# Design review: an antibody Fv against a Flavobacterium sigma-70 region 2 protein

The target is an RNA polymerase sigma-70 region 2 domain-containing protein from Flavobacterium.

Target sequence, possibly one domain of the protein: MYFFSENNEQFVKSFSGLSEILVKLKKGDASAYKILFDQYYDILCVYSVRYCDSYDMAQDIVQDIFVDFWNEKRYLKIEDSLGAYLHRAVRNNSVVEM

Starting Fv, with each chain numbered sequentially: VH: EVQLQESGPGLVKPSETLSLTCTVSGDLNPVYSQNWIRQPPGRALEWMGYINYFGTTSYSLSLRSRITISRDTSKNQYSLRLSSVTAADTAMYYCALIVSSSKLFHYWGQGTTVTVSS VL: DIVLTQSPSSLSASVGDRVTITCRASESVRKRGKNYLHWFQQKPGKAPKLLIYLASNLQSGVPSRFSGSGSGTDFTLTISSLQPEDFATYYCQQYHNRQYTFGQGTKLEIK

Co-folded model of the target and the binder:
Amino acid sequence: MYFFSENNEQFVKSFSGLSEILVKLKKGDASAYKILFDQYYDILCVYSVRYCDSYDMAQDIVQDIFVDFWNEKRYLKIEDSLGAYLHRAVRNNSVVEM
Amino acid sequence: EVQLQESGPGLVKPSETLSLTCTVSGDLNPVYSQNWIRQPPGRALEWMGYINYFGTTSYSLSLRSRITISRDTSKNQYSLRLSSVTAADTAMYYCALIVSSSKLFHYWGQGTTVTVSS
Amino acid sequence: DIVLTQSPSSLSASVGDRVTITCRASESVRKRGKNYLHWFQQKPGKAPKLLIYLASNLQSGVPSRFSGSGSGTDFTLTISSLQPEDFATYYCQQYHNRQYTFGQGTKLEIK
């Protein structure tokens, strides 16, 4: 999701906090991982429910994605948006759950 | 590697609150889920509940009204409080960690016995 | 919640015997292609020790005489040739919807 500036049609990036978080994650910063979870866990659960139709299942799916993300150091391989990565991971795992 | 040690009073009076602490040493990973499991003498293991790194808790349905699990990250500790105890709460109490999406108890403490008696 | 029923509750066997212990779940523990069913060994006064995870995977350091099989609701732990150190109590354990349960245990004694 992108926002335009009223005066010059430039994009106001809605992902600025996630870019900083990704940089810190690539350095192995565990506090950045906690910040990511604290800010996005609930939003990702709501997103997961759209595909699996169960909030309890959504919580499990999102928690497991975060567990694997850290354990497998998946942040090292992200070349594009962290937000896009997380949404894809949640969607893909929520559809398979069904 | 990770080591866990339970501590707390070995004797608790009926109707009071059982309170135990688990001290975690070694390389604590933020993805770990911190659990309490008990075993009455000669009986089966019973999962009591967990708290994860993010502060989310889940409690067994039979204990939900009496149990609180909390965490002190500054001391690498988590604790169990079980209110209104009776003789039925006499057991060996273990702390244990879930460390993967496989949902298994990979690390266990040695256990501590709590007796509920007058 | 899911109830795990182990059979038998106890058995006696001799060193060298093949032993089979079953665990039946009241509903499926299979989720996204994985069976969330694990096997533990417990000796008196000791914490349980993981043997088999996700129904059939042998934990590192566990002897190959231990194996697990099954899917969905019916699971089996097999010890192909009993050794003296295998006399213990065995538990199955499951995970479903943020709840964990254990079977009632199977005590394996020397004959």
């Amino acid at each position: 999701m992108y926002f335009f500036s009223e005066n010059n049609e430039q994009f106001v990036k809605s992902f600025s906090g996630l870019s900083e978080i990704l940089v810190k994650l690539k350095k192995g910063d565990a506090s950045a991982y906690k910040i990511l979870f604290d800010q996005y866990y609930d939003i990702l659960c709501v997103y997961s429910v759209r595909y699996c139709d169960s909030y309890d299942m959504a919580q499990d799916i999102v928690q497991d994605i975060f567990v694997d993300f850290w354990n497998e150091k998946r942040y090292l391989k992200i070349e594009d948006s962290l937000g896009a990565y997380l949404h894809r991971a949640v969607r893909n795992n929520s559809v398979v759950e069904m | 590697e990770v080591q866990l040690q339970e501590s707390g009073p070995g004797l608790v009076k009926p109707s009071e609150t059982l309170s135990l602490t688990c001290t975690v040493s070694g390389d604590l990973n933020p993805v770990y889920s911190q659990n309490w499991i008990r075993q009455p003498p000669g009986r089966a293991l019973e999962w009591m509940g967990y708290i994860n790194y993010f502060g989310t808790t889940s409690y067994s349905l039979s204990l939900r009204s009496r149990i609180t699990i909390s965490r002190d990250t500054s001391k690498n500790q988590y604790s169990l409080r079980l209110s209104s105890v009776t003789a039925a709460d006499t057991a060996m109490y273990y702390c244990a960690l879930i460390v993967s999406s496989s949902k298994l108890f990979h690390y266990w403490g040695q256990g501590t016995t709590v007796t509920v008696s007058s | 919640d899911i109830v795990l029923t182990q059979s038998p509750s106890s058995l006696s066997a001799s060193v060298g015997d093949r032993v089979t212990i079953t665990c039946r779940a009241s509903e499926s523990v299979r989720k996204r292609g994985k069976n969330y069913l694990h096997w533990f060994q417990q000796k008196p006064g000791k914490a349980p020790k993981l043997l088999i995870y996700l129904a059939s995977n042998l934990q590192s350091g566990v002897p190959s005489r231990f194996s697990g099989s099954g899917s969905g609701t019916d699971f089996t732990l097999t010890i192909s040739s009993l050794q003296p150190e295998d006399f213990a109590t065995y538990y199955c354990q499951q995970y479903h919807n943020r709840q964990y349960t254990f079977g009632q245990g199977t005590k394996l004694e020397i004959k």

All structures and binding effects described here come from computation, not measurement.

## The CDR3 loops and their neighbours

Round 1 puts leucine in place of heavy-chain Ser101, and predicted binding is weaker. Serine only grazes the target's Asp64 and Val67, whereas leucine packs against both. The added contact does not explain the loss, though a hydrocarbon may be an unfavorable neighbour for the charged aspartate. Serine stays.

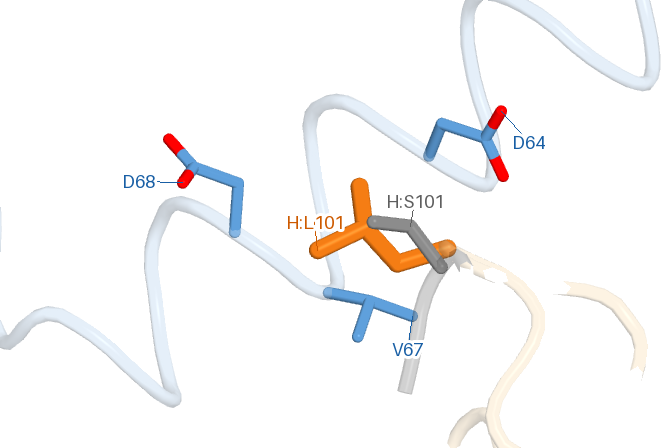
Leucine (orange) in place of heavy-chain Ser101 (gray), with target Asp64, Val67 and Asp68 in blue. Here and below, any dashes link polar atoms that lie close in one sampled model; the text goes by what most predictions agree on, which may be fewer bonds.

Round 2 tries lysine in place of heavy-chain Tyr50 and serine in place of light-chain Asn97, giving a poorer predicted binder. Neither residue at heavy-chain 50 touches the target consistently. The faint contact of light-chain 97 moves from target Asp60 to Asp56, and the antibody shifts position. These contacts offer no clear cause, and both swaps are dropped.

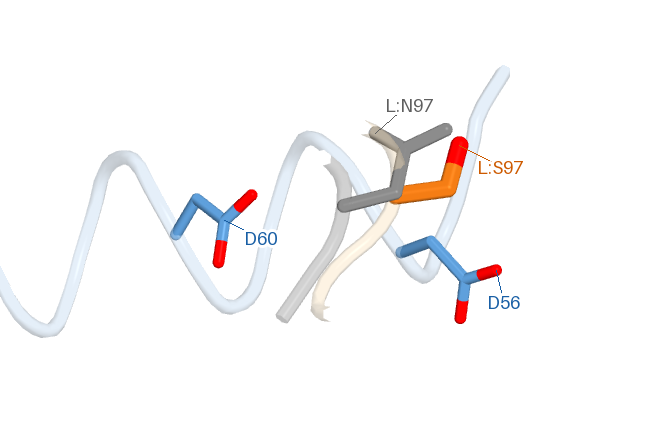
Serine in place of light-chain Asn97, with target Asp56 and Asp60.

In round 3, with tyrosine in place of heavy-chain Asn29 and alanine in place of light-chain Tyr95, predicted affinity decreases. Originally, Asn29 hydrogen-bonds to target Trp70 and Tyr95 to target Asp60. Losing either bond could matter, but the variant cannot be placed reliably on the target, so its contacts are unknown. The starting design stands.

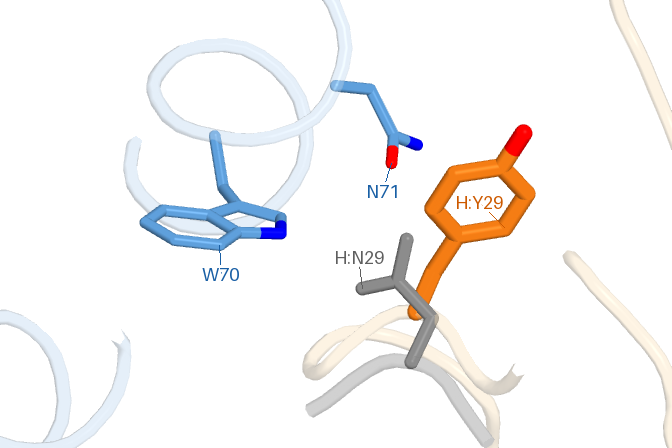
Tyrosine in place of heavy-chain Asn29, overlaid on the earlier design's pose, with target Trp70 and Asn71.

Round 4 pairs glycine in place of heavy-chain Ser100 with serine in place of light-chain Lys31, and predicted binding is stronger. Glycine, like the serine before it, just brushes target Val67 and Asn71, while light-chain 31 gives up its packing against target Glu97. The antibody resettles, bringing heavy-chain Val31 against target Asn71, heavy-chain Tyr53 against target Tyr33, and light-chain Tyr95 against target Asp60. Smaller side chains may permit this fit, but neither swap can be credited alone. Both enter the best design so far.

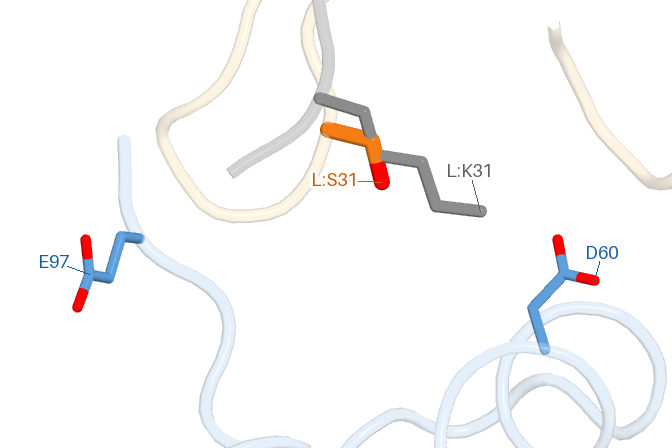
Serine in place of light-chain Lys31, with target Asp60 and Glu97.

## The heavy-chain loops across the target helices

Round 5 introduces arginine in place of heavy-chain Phe54 and isoleucine in place of heavy-chain Ser101. Predicted affinity decreases, and neither is kept. Phenylalanine lies against target Tyr33, Lys34 and Phe37; arginine instead meets Phe37 and Tyr41, bonds to the Asp38 backbone and forms a salt bridge with Asp42. Ser101 by now packs against target Asp64 and hydrogen-bonds to Asp68, whereas isoleucine rests on Asp60. As the antibody shifts, heavy-chain Pro30 and Val31 leave target Trp70 for Phe37. The new contacts apparently do not repay the lost ones.

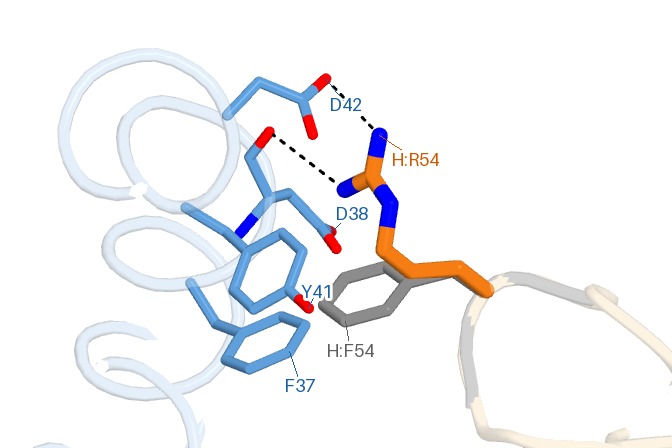
Arginine in place of heavy-chain Phe54, with the old binder overlaid on the new pose and target Phe37, Asp38, Tyr41 and Asp42 drawn.

Round 6, with leucine in place of heavy-chain Asn29 and lysine in place of heavy-chain Ser101, yields a much poorer predicted binder. Leucine loses a slight contact with target Trp70. Lysine stays against target Asp64 and turns the Asp68 hydrogen bond into a salt bridge. However, heavy-chain Val31 comes away from target Val67, Trp70 and Asn71, which may outweigh the charge pairing. Both swaps are discarded.

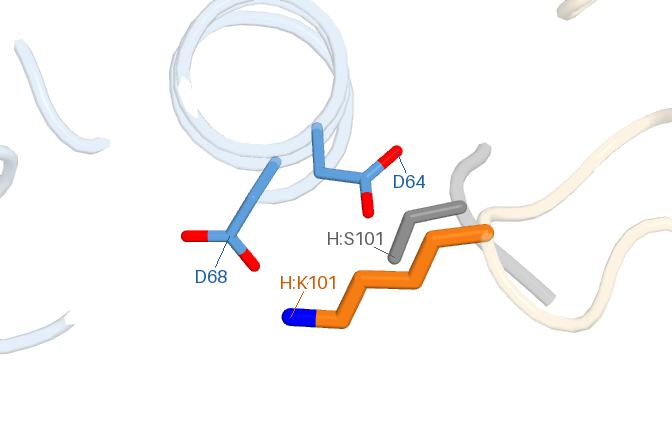
Lysine in place of heavy-chain Ser101, with target Asp64 and Asp68.

## The edges near target Glu97, Asn71 and Asp56

With alanine in place of light-chain Gly33 in round 7, predicted binding is about the same. Glycine only skims target Glu97 and alanine makes no lasting contact, so little seems to be at stake. Glycine is retained.

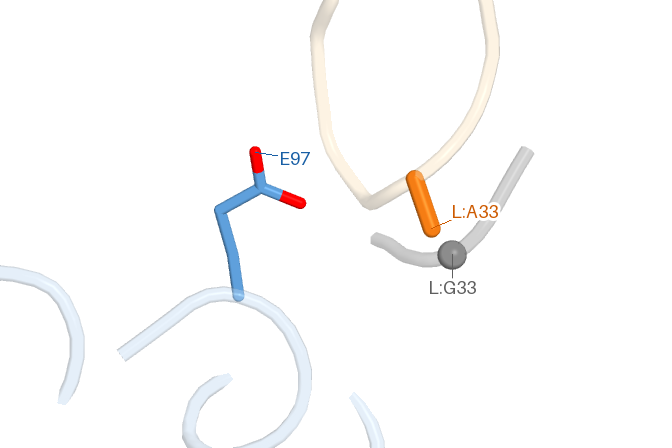
Alanine in place of light-chain Gly33, with target Glu97.

Round 8 tests isoleucine in place of heavy-chain Val99, and predicted affinity hardly moves. The larger side chain loses a marginal contact with target Asn71, and heavy-chain Val31 slips off target Trp70 without evident cost. Val99 stays.

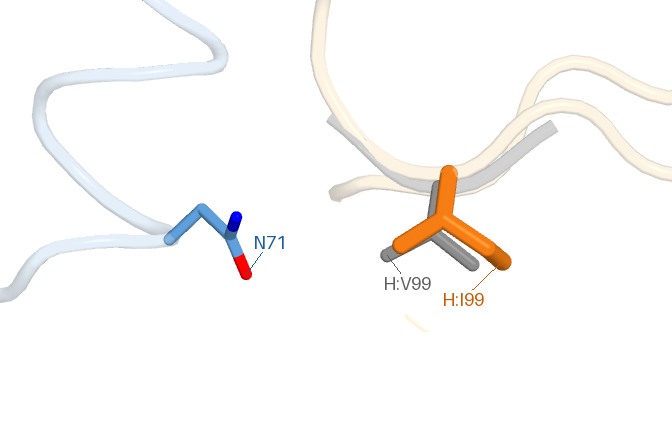
Isoleucine in place of heavy-chain Val99, with target Asn71.

Round 9 combines valine in place of heavy-chain Pro30 with isoleucine in place of light-chain Arg98, giving a comparable predicted binder. Packing at heavy-chain 30 moves from target Tyr33 and Trp70 to Asn71. At light-chain 98, a salt bridge to target Asp56 and a hydrogen bond to Gln59 give way to packing against Asp56 and Asp60. New backbone hydrogen bonds from heavy-chain Val31 and Ser101, to target Asn71 and Asp68 respectively, may offset the losses. Neither swap is adopted.

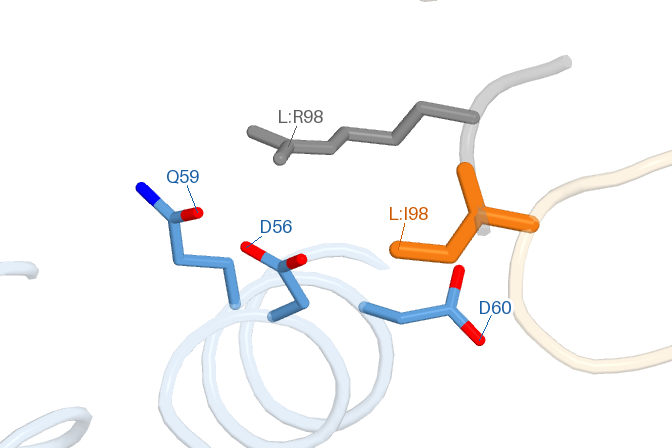
Isoleucine in place of light-chain Arg98, with target Asp56, Gln59 and Asp60.

## CDR-H2 and the other contact loops

Round 10 puts arginine in place of heavy-chain Thr56 and isoleucine in place of heavy-chain Thr57, and predicted affinity increases. Thr56 scarcely reaches target Gln63, while arginine extends to target Phe37 and Tyr41, whose rings can suit its long chain and flat guanidinium group. Heavy-chain Val31 also gains contact with target Tyr33. Heavy-chain 57 has no steady contact either way, so position 56 is the likelier source, although the pair is not separated. Both swaps join the best design so far.

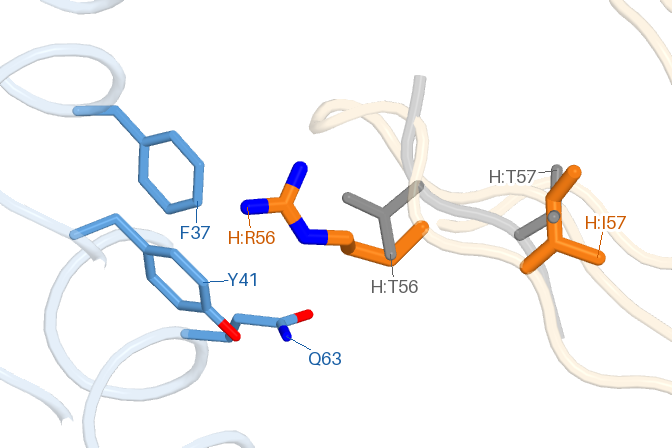
Arginine and isoleucine in place of heavy-chain Thr56 and Thr57, with target Phe37, Tyr41 and Gln63.

In round 11, threonine in place of light-chain Ser31 leaves predicted binding essentially unchanged. Serine has a glancing contact with target Met57, and threonine's extra methyl group finds no partner on the target. Serine remains.

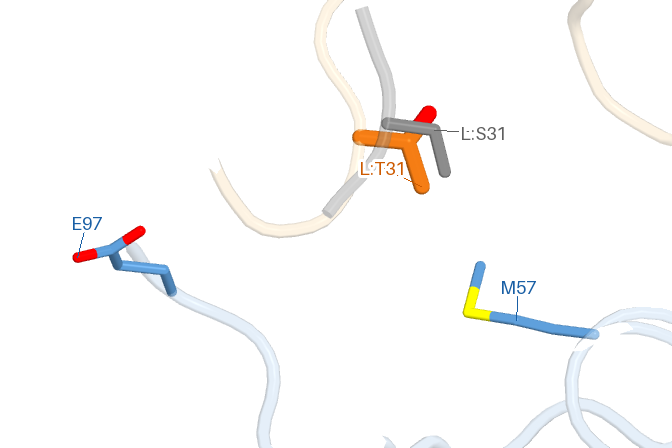
Threonine in place of light-chain Ser31, with target Met57 and Glu97.

Round 12 brings isoleucine in place of heavy-chain Pro30 and tyrosine in place of heavy-chain Gly100. Predicted binding is far weaker, and both are rejected. The contacts do not explain this: heavy-chain 30 still grazes target Trp70 and Asn71, and heavy-chain 100 still grazes target Val67 and Asn71, losing only a faint touch on Asp68. An effect on loop shape, or too little room for tyrosine, is possible.

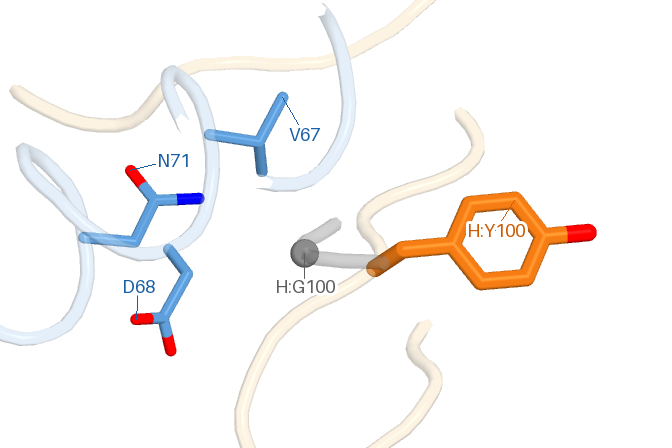
Tyrosine in place of heavy-chain Gly100, with target Val67, Asp68 and Asn71.

Phenylalanine in place of heavy-chain Arg56, in round 13, makes a better predicted binder. The ring keeps arginine's packing against target Phe37 and Tyr41 and adds Gln63. A neutral aromatic side chain probably matches this aromatic surface without the cost of partly burying a charge. The swap becomes part of the best design so far.

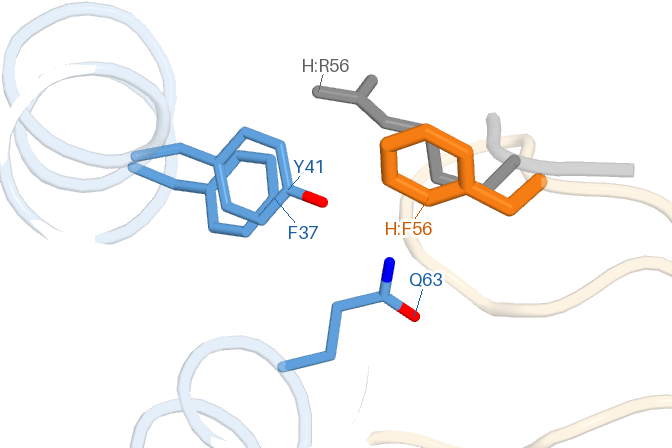
Phenylalanine in place of heavy-chain Arg56, with target Phe37, Tyr41 and Gln63.

## The target's aromatic patch and acidic helix

Round 14 uses isoleucine in place of heavy-chain Phe54 and lysine in place of heavy-chain Ser101, and predicted affinity decreases sharply. Phe54 spans target Tyr33, Phe37, Gln63, Phe66 and Val67, but isoleucine reaches only Phe37. Lysine trades serine's packing against target Asp64 and hydrogen bonds to Asp68 for packing and a salt bridge with Asp68, close to the like charge of target Arg74. Lost aromatic packing and repulsion could both contribute. Neither swap is kept.

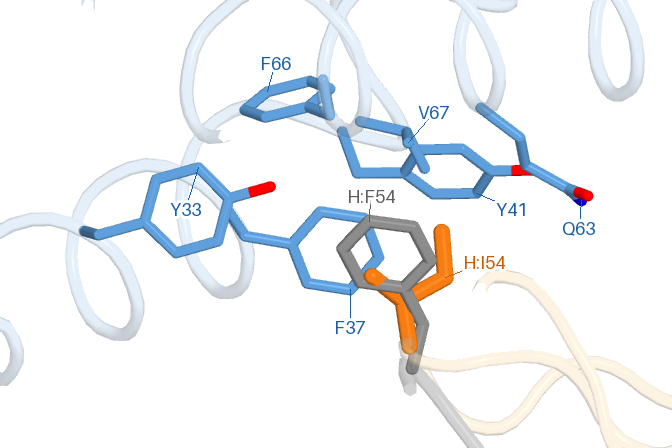
Isoleucine in place of heavy-chain Phe54, with target Tyr33, Phe37, Tyr41, Gln63, Phe66 and Val67.

With arginine in place of heavy-chain Ser101 and leucine in place of light-chain Arg98, round 15 produces a far poorer predicted binder. The new arginine lies against target Asp64 and Val67 without serine's bonds to Asp68. Leucine merely rests on target Gln59, giving up salt bridges to Asp56 and Asp60 and hydrogen bonds to Gln59 and the Asp56 backbone. Heavy-chain Asn29, Val31 and Asn52 also lose hydrogen bonds, suggesting a widely disturbed polar network. The pair is dropped.

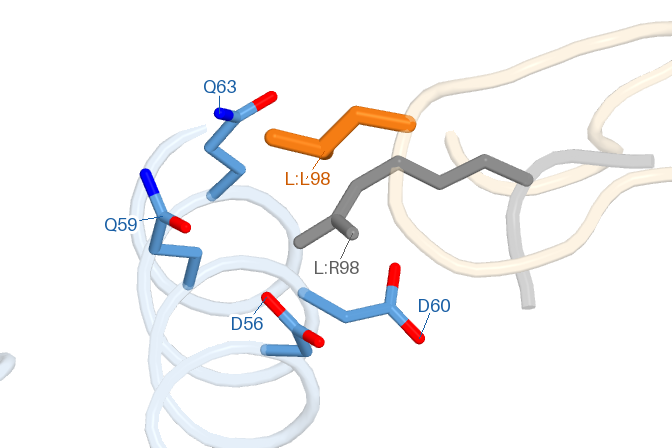
Leucine in place of light-chain Arg98, with target Asp56, Gln59, Asp60 and Gln63.

Round 16 sets phenylalanine in place of heavy-chain Tyr53, with no appreciable change in predicted affinity. Either ring packs against target Tyr33, so the hydroxyl appears dispensable. A new salt bridge between light-chain Arg30 and target Glu97 brings no clear net benefit, and tyrosine stays.

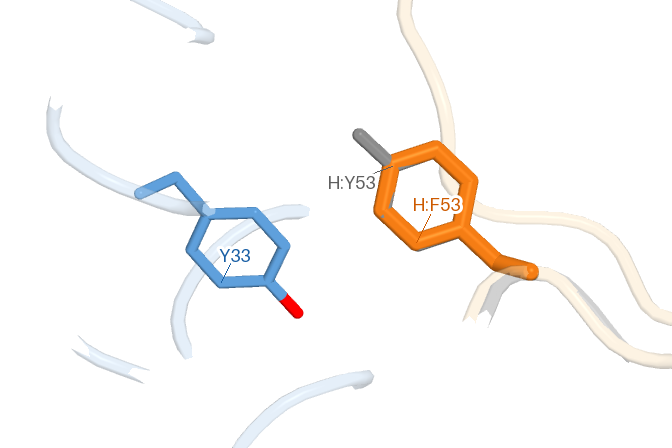
Phenylalanine in place of heavy-chain Tyr53, with target Tyr33.

In round 17, leucine in place of heavy-chain Gly100 and glycine in place of heavy-chain Ser101 make predicted binding much weaker. Leucine only brushes target Val67, while glycine loses serine's packing against target Asp64 and its hydrogen bonds to Asp68. The salt bridge from heavy-chain Lys103 to target Asp64 also disappears. CDR-H3 seems to lose its hold on the helix, and both swaps are set aside.

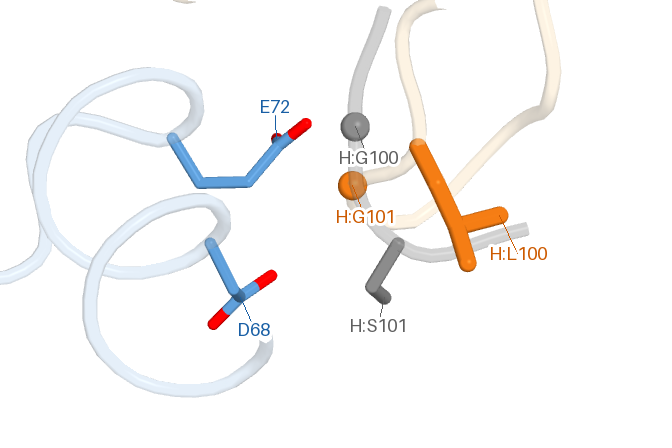
Leucine and glycine in place of heavy-chain Gly100 and Ser101, with the old binder overlaid on the new pose and target Asp68 and Glu72 drawn.

Round 18 tries asparagine in place of heavy-chain Phe56, and predicted affinity decreases greatly. Asparagine hydrogen-bonds to target Gln63 but no longer covers Phe37 and Tyr41, and light-chain Arg98 loses its contacts with target Asp56. A small polar group appears to be a poor substitute for broad packing here, so phenylalanine remains.

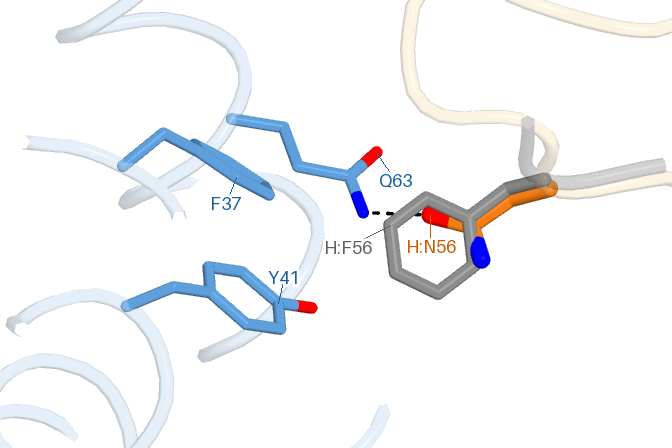
Asparagine in place of heavy-chain Phe56, with target Phe37, Tyr41 and Gln63.

## The interface as a whole

The best design overall comes from round 13. It carries heavy-chain Phe56, Ile57 and Gly100 and light-chain Ser31, and is a far better predicted binder than the start, with a confidently modelled interface.

Final Fv: VH: EVQLQESGPGLVKPSETLSLTCTVSGDLNPVYSQNWIRQPPGRALEWMGYINYFGFISYSLSLRSRITISRDTSKNQYSLRLSSVTAADTAMYYCALIVGSSKLFHYWGQGTTVTVSS VL: DIVLTQSPSSLSASVGDRVTITCRASESVRSRGKNYLHWFQQKPGKAPKLLIYLASNLQSGVPSRFSGSGSGTDFTLTISSLQPEDFATYYCQQYHNRQYTFGQGTKLEIK

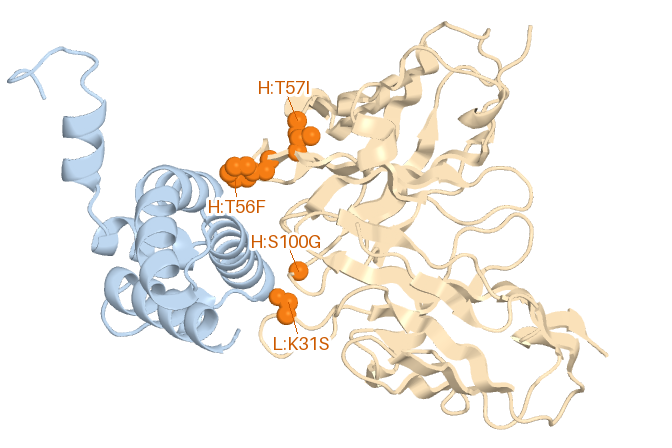
The final complex, with the target in pale blue, the binder in pale orange and side chains that differ from the start as orange spheres.

On the target's aromatic patch around Tyr33, Phe37, Tyr41 and Phe66, the predictions favor rings from CDR-H2. The clearest evidence is at heavy-chain 56, where single swaps put phenylalanine ahead of arginine and far ahead of asparagine. Heavy-chain Phe54 packs broadly and looks worth keeping, although it is only replaced alongside another swap. Heavy-chain 53 accepts tyrosine or phenylalanine. Nearby, heavy-chain Val31 supplies a compact hydrophobic contact with target Val67 and Trp70.

Along the acidic helix from target Asp56 to Asp68, the predictions favor well-placed polar groups. Heavy-chain Ser101 hydrogen-bonds to Asp68, heavy-chain Lys103 and light-chain Arg32 pair with Asp64, and light-chain Tyr95 bonds to Asp60. Light-chain Arg98 bridges Asp56 and Asp60, though one paired swap replaces it without a net predicted cost.

The main change to avoid is replacing heavy-chain Ser101: every variant that does so is a poorer predicted binder, even with a positive charge facing the acids, though only leucine is tested alone. Heavy-chain 100 is probably best kept small, again on the evidence of paired swaps. Overall, the predictions favor covering the aromatic patch and preserving the helix's hydrogen bonds over adding salt bridges at the expense of packing.